A histidine on a helix, with another histidine beside it and arginines close by, marks the site that an antibody Fv addresses on a STAS domain-containing protein from Streptomyces. Every structure and binding change here is computed, with nothing measured in the lab.

Target sequence: MTVPGRGVLRVLRVAGEVDIDTAPVLQFALQQSVADRPHTTVVDLSALVFGDSSTLNALIRAHHRLPALVITGPLRPTVRRLFTLSGLEDFFTTAPDTGTVVKRVTAP

Starting Fv: VH: QVQLQQPGAELVKPGASVRLSCKASGYTFTDYAIYWVRQRPGQGLQSIGGIRPAWDKTNFNERFKTKATLTVDKSSSIAYLQLNSLTSEDSAVYYCTRYGWEEDDTSFDYWGQGTLVTVSA VL: DIQMTQTTSSLSASLGDRVTISCRASQDIINELNWYQQKPDGTVKLLIYYANNLRSGVSSRFSGSGSGTDYSLTIKNLEQEDIATYFCQQLFRYPYTFGGGTKLEIK

Numbering is sequential along each chain. Antibody residues are labelled heavy or light, and all others belong to the target. Each candidate is built on the incumbent, the best design so far, and compared with it.

With light E32G present, the predicted hold on the target loosens sharply. Light Glu32, in CDR-L1, forms a salt bridge with Arg61 on the histidine-bearing helix. Glycine has no side chain to pair with it, so the lost bridge is a likely cause, though the candidate cannot be placed reliably.

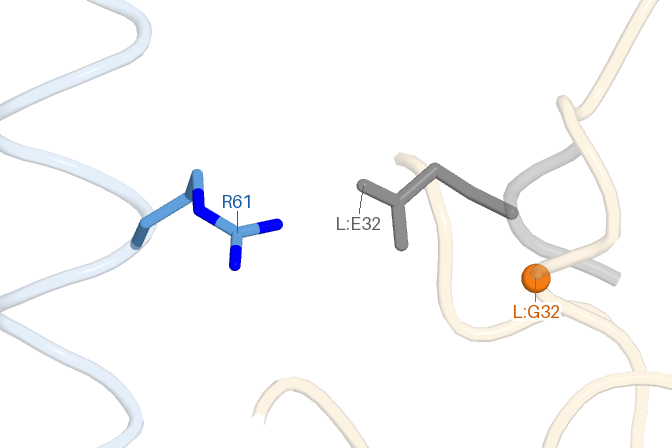
Light E32G beside Arg61, with the old side chain gray, the new residue orange and the target blue. Throughout, dashed lines are the polar contacts of just the one model drawn; the text counts only contacts that most of the models share.

Heavy R52M leaves the modelled grip far looser than the incumbent's. Heavy Arg52, in CDR-H2, hydrogen bonds to His63 and His64 and rests against both. Methionine is long and flexible but lacks the charge and the hydrogen bond donors, which may be what this spot needs. The resulting pose is too uncertain to read.

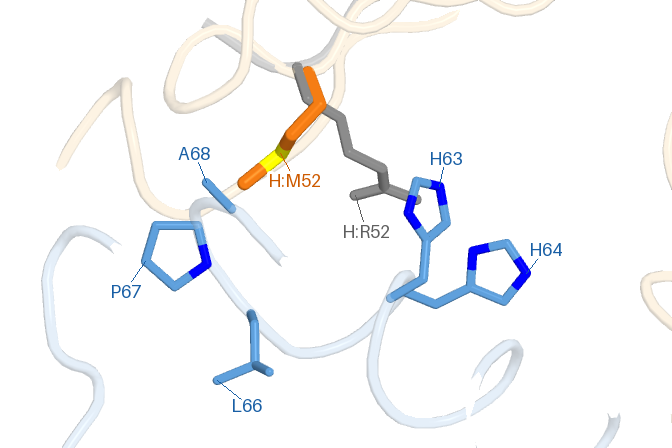
Heavy R52M laid onto the earlier pose, near His63 and His64.

The candidate with heavy W55F and heavy Y99T is expected to bind much worse. Heavy Trp55, in CDR-H2, hydrogen bonds to Thr40 and lies against Thr40, Ala68, Val70, Thr93, Val101 and Arg104. Heavy Tyr99, in CDR-H3, touches and hydrogen bonds to His64. Phenylalanine lacks the indole NH and both replacements are smaller, but no dependable pose emerges and the blame cannot be divided.

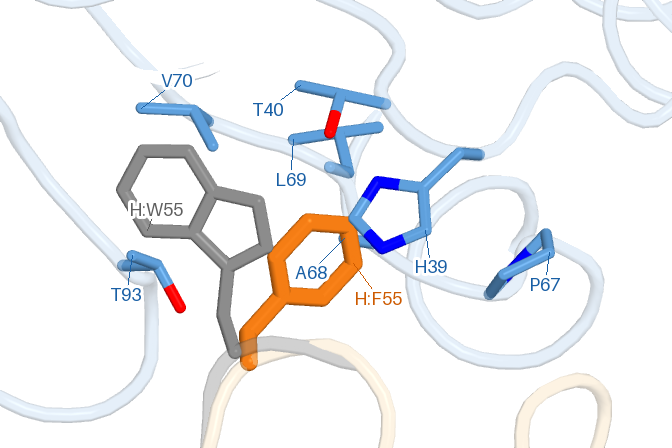
Heavy W55F laid onto the earlier pose, near Thr40, Ala68, Val70 and Thr93.

Heavy R52K with heavy E103R, set against the incumbent, gives a stronger predicted binder. Heavy Lys52 still leans on His63, but gives up arginine's contact with His64 and hydrogen bonds to the backbone of His63 and Leu66. Backbone carbonyls are good partners for its charged amine, an option methionine lacks.

Heavy position 103, in CDR-H3, has no lasting target contact before or after. Elsewhere, heavy Asp31 gains a backbone hydrogen bond to Arg37, and heavy Asp104 a salt bridge with Arg65. Neither mutation can be credited alone, and both are carried forward in the new incumbent.

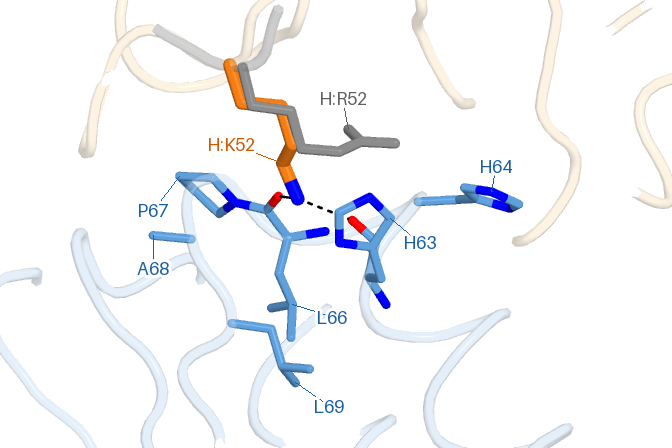
Heavy R52K beside His63, His64 and Leu66.

Heavy Y99I is a large gain for predicted binding. In the incumbent, heavy Tyr99 rests on His64 without its earlier hydrogen bond, and isoleucine keeps that packing. Heavy Thr106 now also meets His64, light Arg93 meets Ile60 and light Tyr94 meets Phe91, while heavy Ala54 leaves His39. A compact hydrophobic side chain may cover the histidine while letting neighbouring loops settle closer. The mutation joins the incumbent.

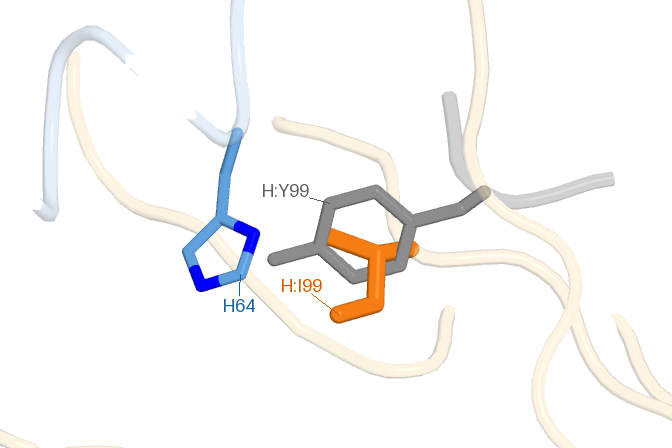
Heavy Y99I beside His64.

When heavy Y35K and heavy W55Q are both present, the computed hold slackens greatly. Heavy Tyr35, in CDR-H1, has no stable target contact, and lysine only grazes His64. Heavy Gln55 touches Ala68 and hydrogen bonds to Thr93 and the Leu69 backbone, but loses tryptophan's contacts with Thr40, Val70, Val101 and Arg104. New hydrogen bonds from heavy Lys52 and heavy Asn59 to His63 do not rescue the candidate. Either mutation could contribute.

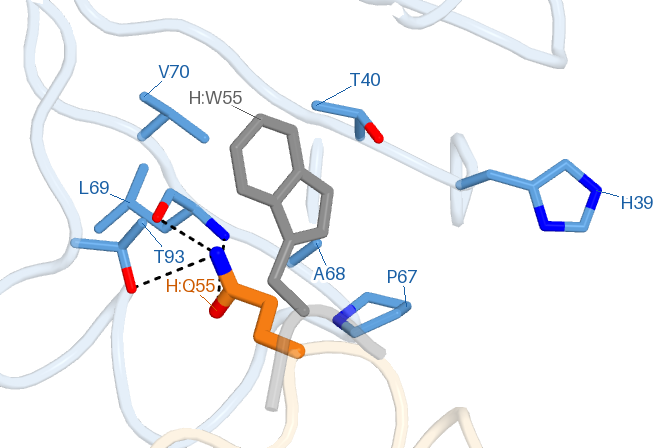
Heavy W55Q among Thr40, Ala68, Leu69, Val70 and Thr93.

Heavy W55E leaves the predicted hold far weaker than the incumbent's. Glutamate makes the same contacts as glutamine, with Ala68, Leu69 and Thr93, and again heavy Lys57 slips off Thr93 and heavy Thr106 off His64. Here the mutation stands alone, suggesting that polar bonds cannot replace a broad ring spanning the target's strands and the neighbouring helix.

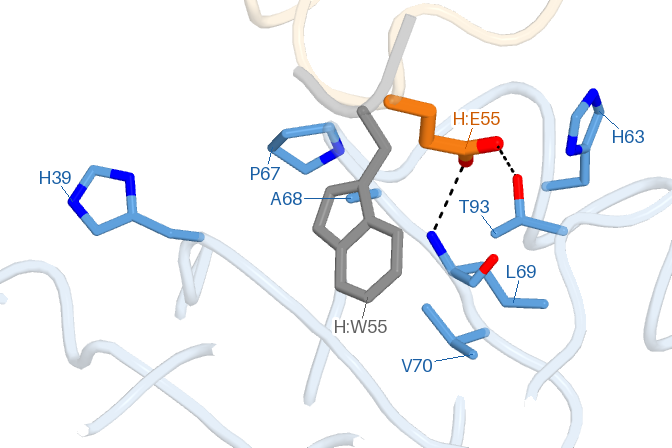
Heavy W55E beside Ala68, Leu69 and Thr93.

The candidate carrying heavy D31N and light F92M is modelled to bind much less well. Heavy Asp31, in CDR-H1, forms salt bridges with Arg6 and Arg37, whereas neutral asparagine merely rests on Pro67. Light Phe92, in CDR-L3, brushes Asn57 and Ile60, and methionine brushes only Ile60. The lost charge is the likelier culprit, although the two are not tested separately.

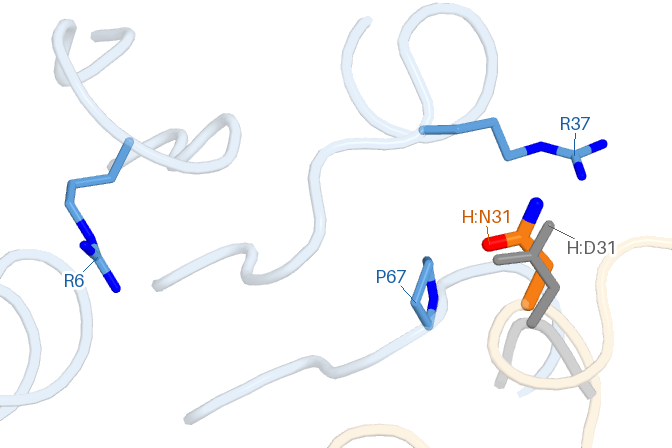
Heavy D31N with Arg6, Arg37 and Pro67.

The light Y94G candidate, set against the incumbent, is a roughly equivalent binder in the prediction. Light Tyr94, in CDR-L3, lies against Phe91, and glycine gives that up. A visible contact can evidently be dispensable, perhaps here because heavy Asn59 also covers Phe91. The incumbent keeps its tyrosine.

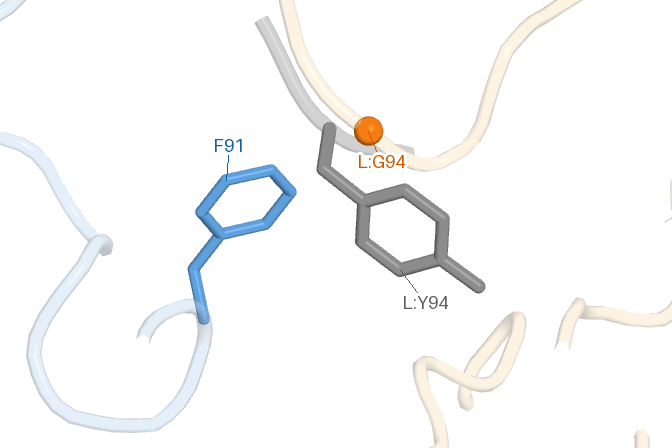
Light Y94G beside Phe91.

Light R93K is a loss for predicted binding. Light Arg93, in CDR-L3, hydrogen bonds to Asn57 and rests on Ile60, while lysine holds neither, although heavy Ala54 regains His39. The charge is unchanged, so arginine's reach and flat guanidinium group probably matter.

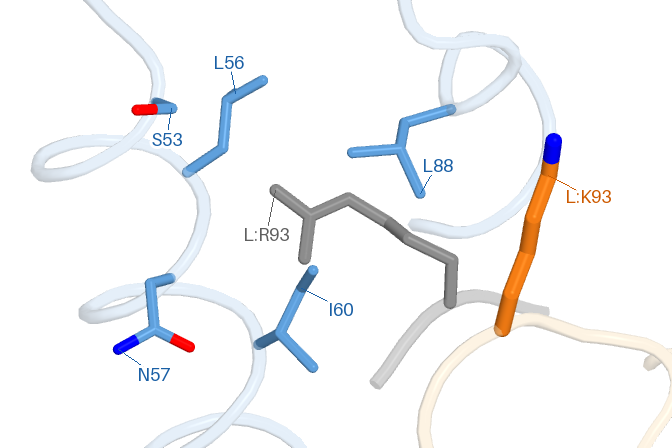
Light R93K near Asn57 and Ile60.

With heavy I99G and heavy W101K, the expected hold loosens markedly. Glycine abandons isoleucine's contact with His64. Heavy Trp101, in CDR-H3, lies against Arg37, His64 and Arg65, whereas lysine scarcely reaches Arg37 and brings positive charge to an already basic patch. Light Glu32 gains a salt bridge with Arg65, but heavy Asp104 stops packing there. Both mutations strip away packing, and their shares are unknown.

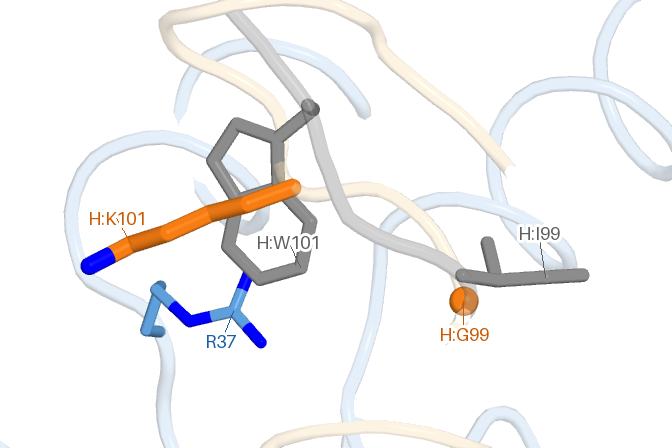
Heavy W101K and heavy I99G, with the old binder laid onto the new pose and Arg37 drawn.

Heavy K57L leaves the modelled grip much looser. Heavy Lys57, in CDR-H2, hydrogen bonds to the backbone of Asp90 and Phe92 and lies along Phe92 and Thr93. Leucine cannot donate those bonds, which plausibly anchor this target loop, though the candidate yields no trustworthy pose to confirm it.

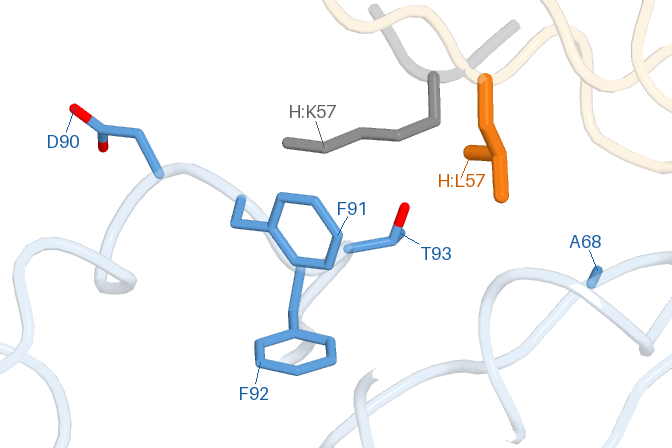
Heavy K57L beside Asp90, Phe91, Phe92 and Thr93.

The heavy W101Y candidate is predicted to bind worse. Tyrosine keeps tryptophan's contacts with Arg37 and Arg65 and adds a hydrogen bond to Arg37, but it misses His64, and heavy Asp104 no longer packs against Arg65. The larger ring's coverage appears to be worth more than the new bond.

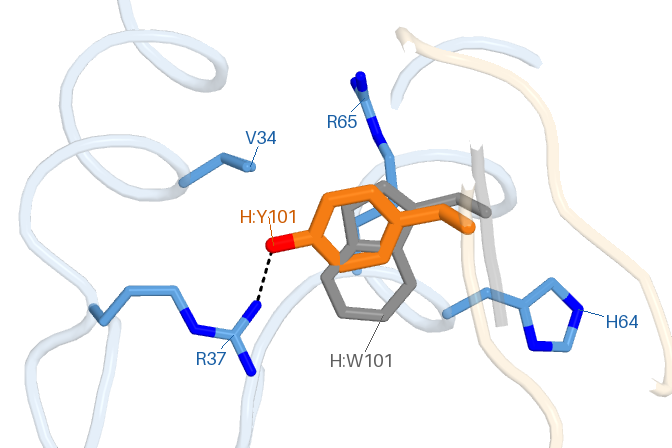
Heavy W101Y among Arg37, His64 and Arg65.

Heavy I99V with heavy D105P, compared with the incumbent, makes a far weaker computed binder. Valine, one carbon smaller than isoleucine, only skims His64. Proline removes the salt bridge between heavy Asp105 and Arg61 and may also constrain CDR-H3. Light Arg93 loses Ile60 as well. The damage cannot be assigned to one mutation.

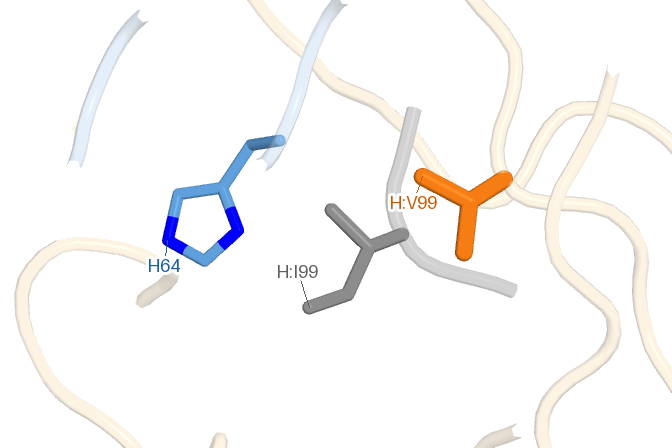
Heavy I99V beside His64.

Heavy I99S with light R93H is a large loss for predicted binding. Small, polar serine lets go of His64, and histidine keeps neither of arginine's contacts with Asn57 and Ile60. The pose shifts, with heavy Lys57 and heavy Asn59 picking up His63. Both sites lose reach, but neither effect is isolated.

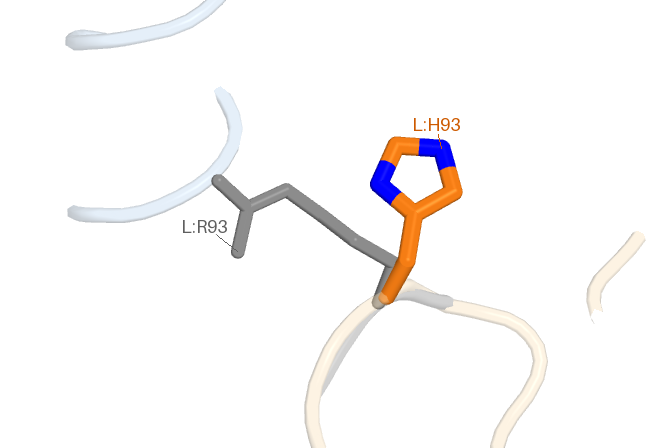
Light R93H, with the old binder laid onto the new pose and no target residue near enough to draw.

The best design overall carries heavy R52K, heavy Y99I and heavy E103R, with the light chain unchanged. Its interface is confidently modelled, and its predicted binding is far better than that of the starting Fv.

Final sequence: VH: QVQLQQPGAELVKPGASVRLSCKASGYTFTDYAIYWVRQRPGQGLQSIGGIKPAWDKTNFNERFKTKATLTVDKSSSIAYLQLNSLTSEDSAVYYCTRIGWERDDTSFDYWGQGTLVTVSA VL: DIQMTQTTSSLSASLGDRVTISCRASQDIINELNWYQQKPDGTVKLLIYYANNLRSGVSSRFSGSGSGTDYSLTIKNLEQEDIATYFCQQLFRYPYTFGGGTKLEIK

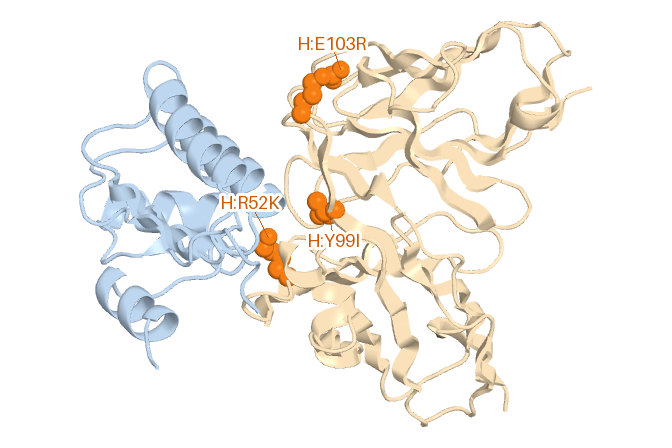
The final complex, with the target pale blue, the binder pale orange and side chains that differ from the start as orange spheres.

For this target, the predictions favor close packing around His64, with isoleucine at heavy 99 and tryptophan at heavy 101, plus a broad tryptophan at heavy 55 across the Thr40, Ala68 and Val70 surface. Long, positive hydrogen bond donors suit heavy 52 and heavy 57, where lysines meet the target's backbone, and light 93, where arginine reaches Asn57. Acidic side chains suit the target's arginines: light Glu32 and heavy Asp105 at Arg61, heavy Asp104 at Arg65, and heavy Asp31 at Arg6 and Arg37. Of those acids, only light Glu32 is tested alone.

The predictions argue against shrinking either tryptophan, putting nonpolar residues at heavy 52 or 57, removing the acids, or assuming lysine can stand in for light Arg93. Residues smaller than isoleucine at heavy 99 also look unfavorable, though they appear only alongside other mutations. Light 94 seems able to lose its ring at little predicted cost.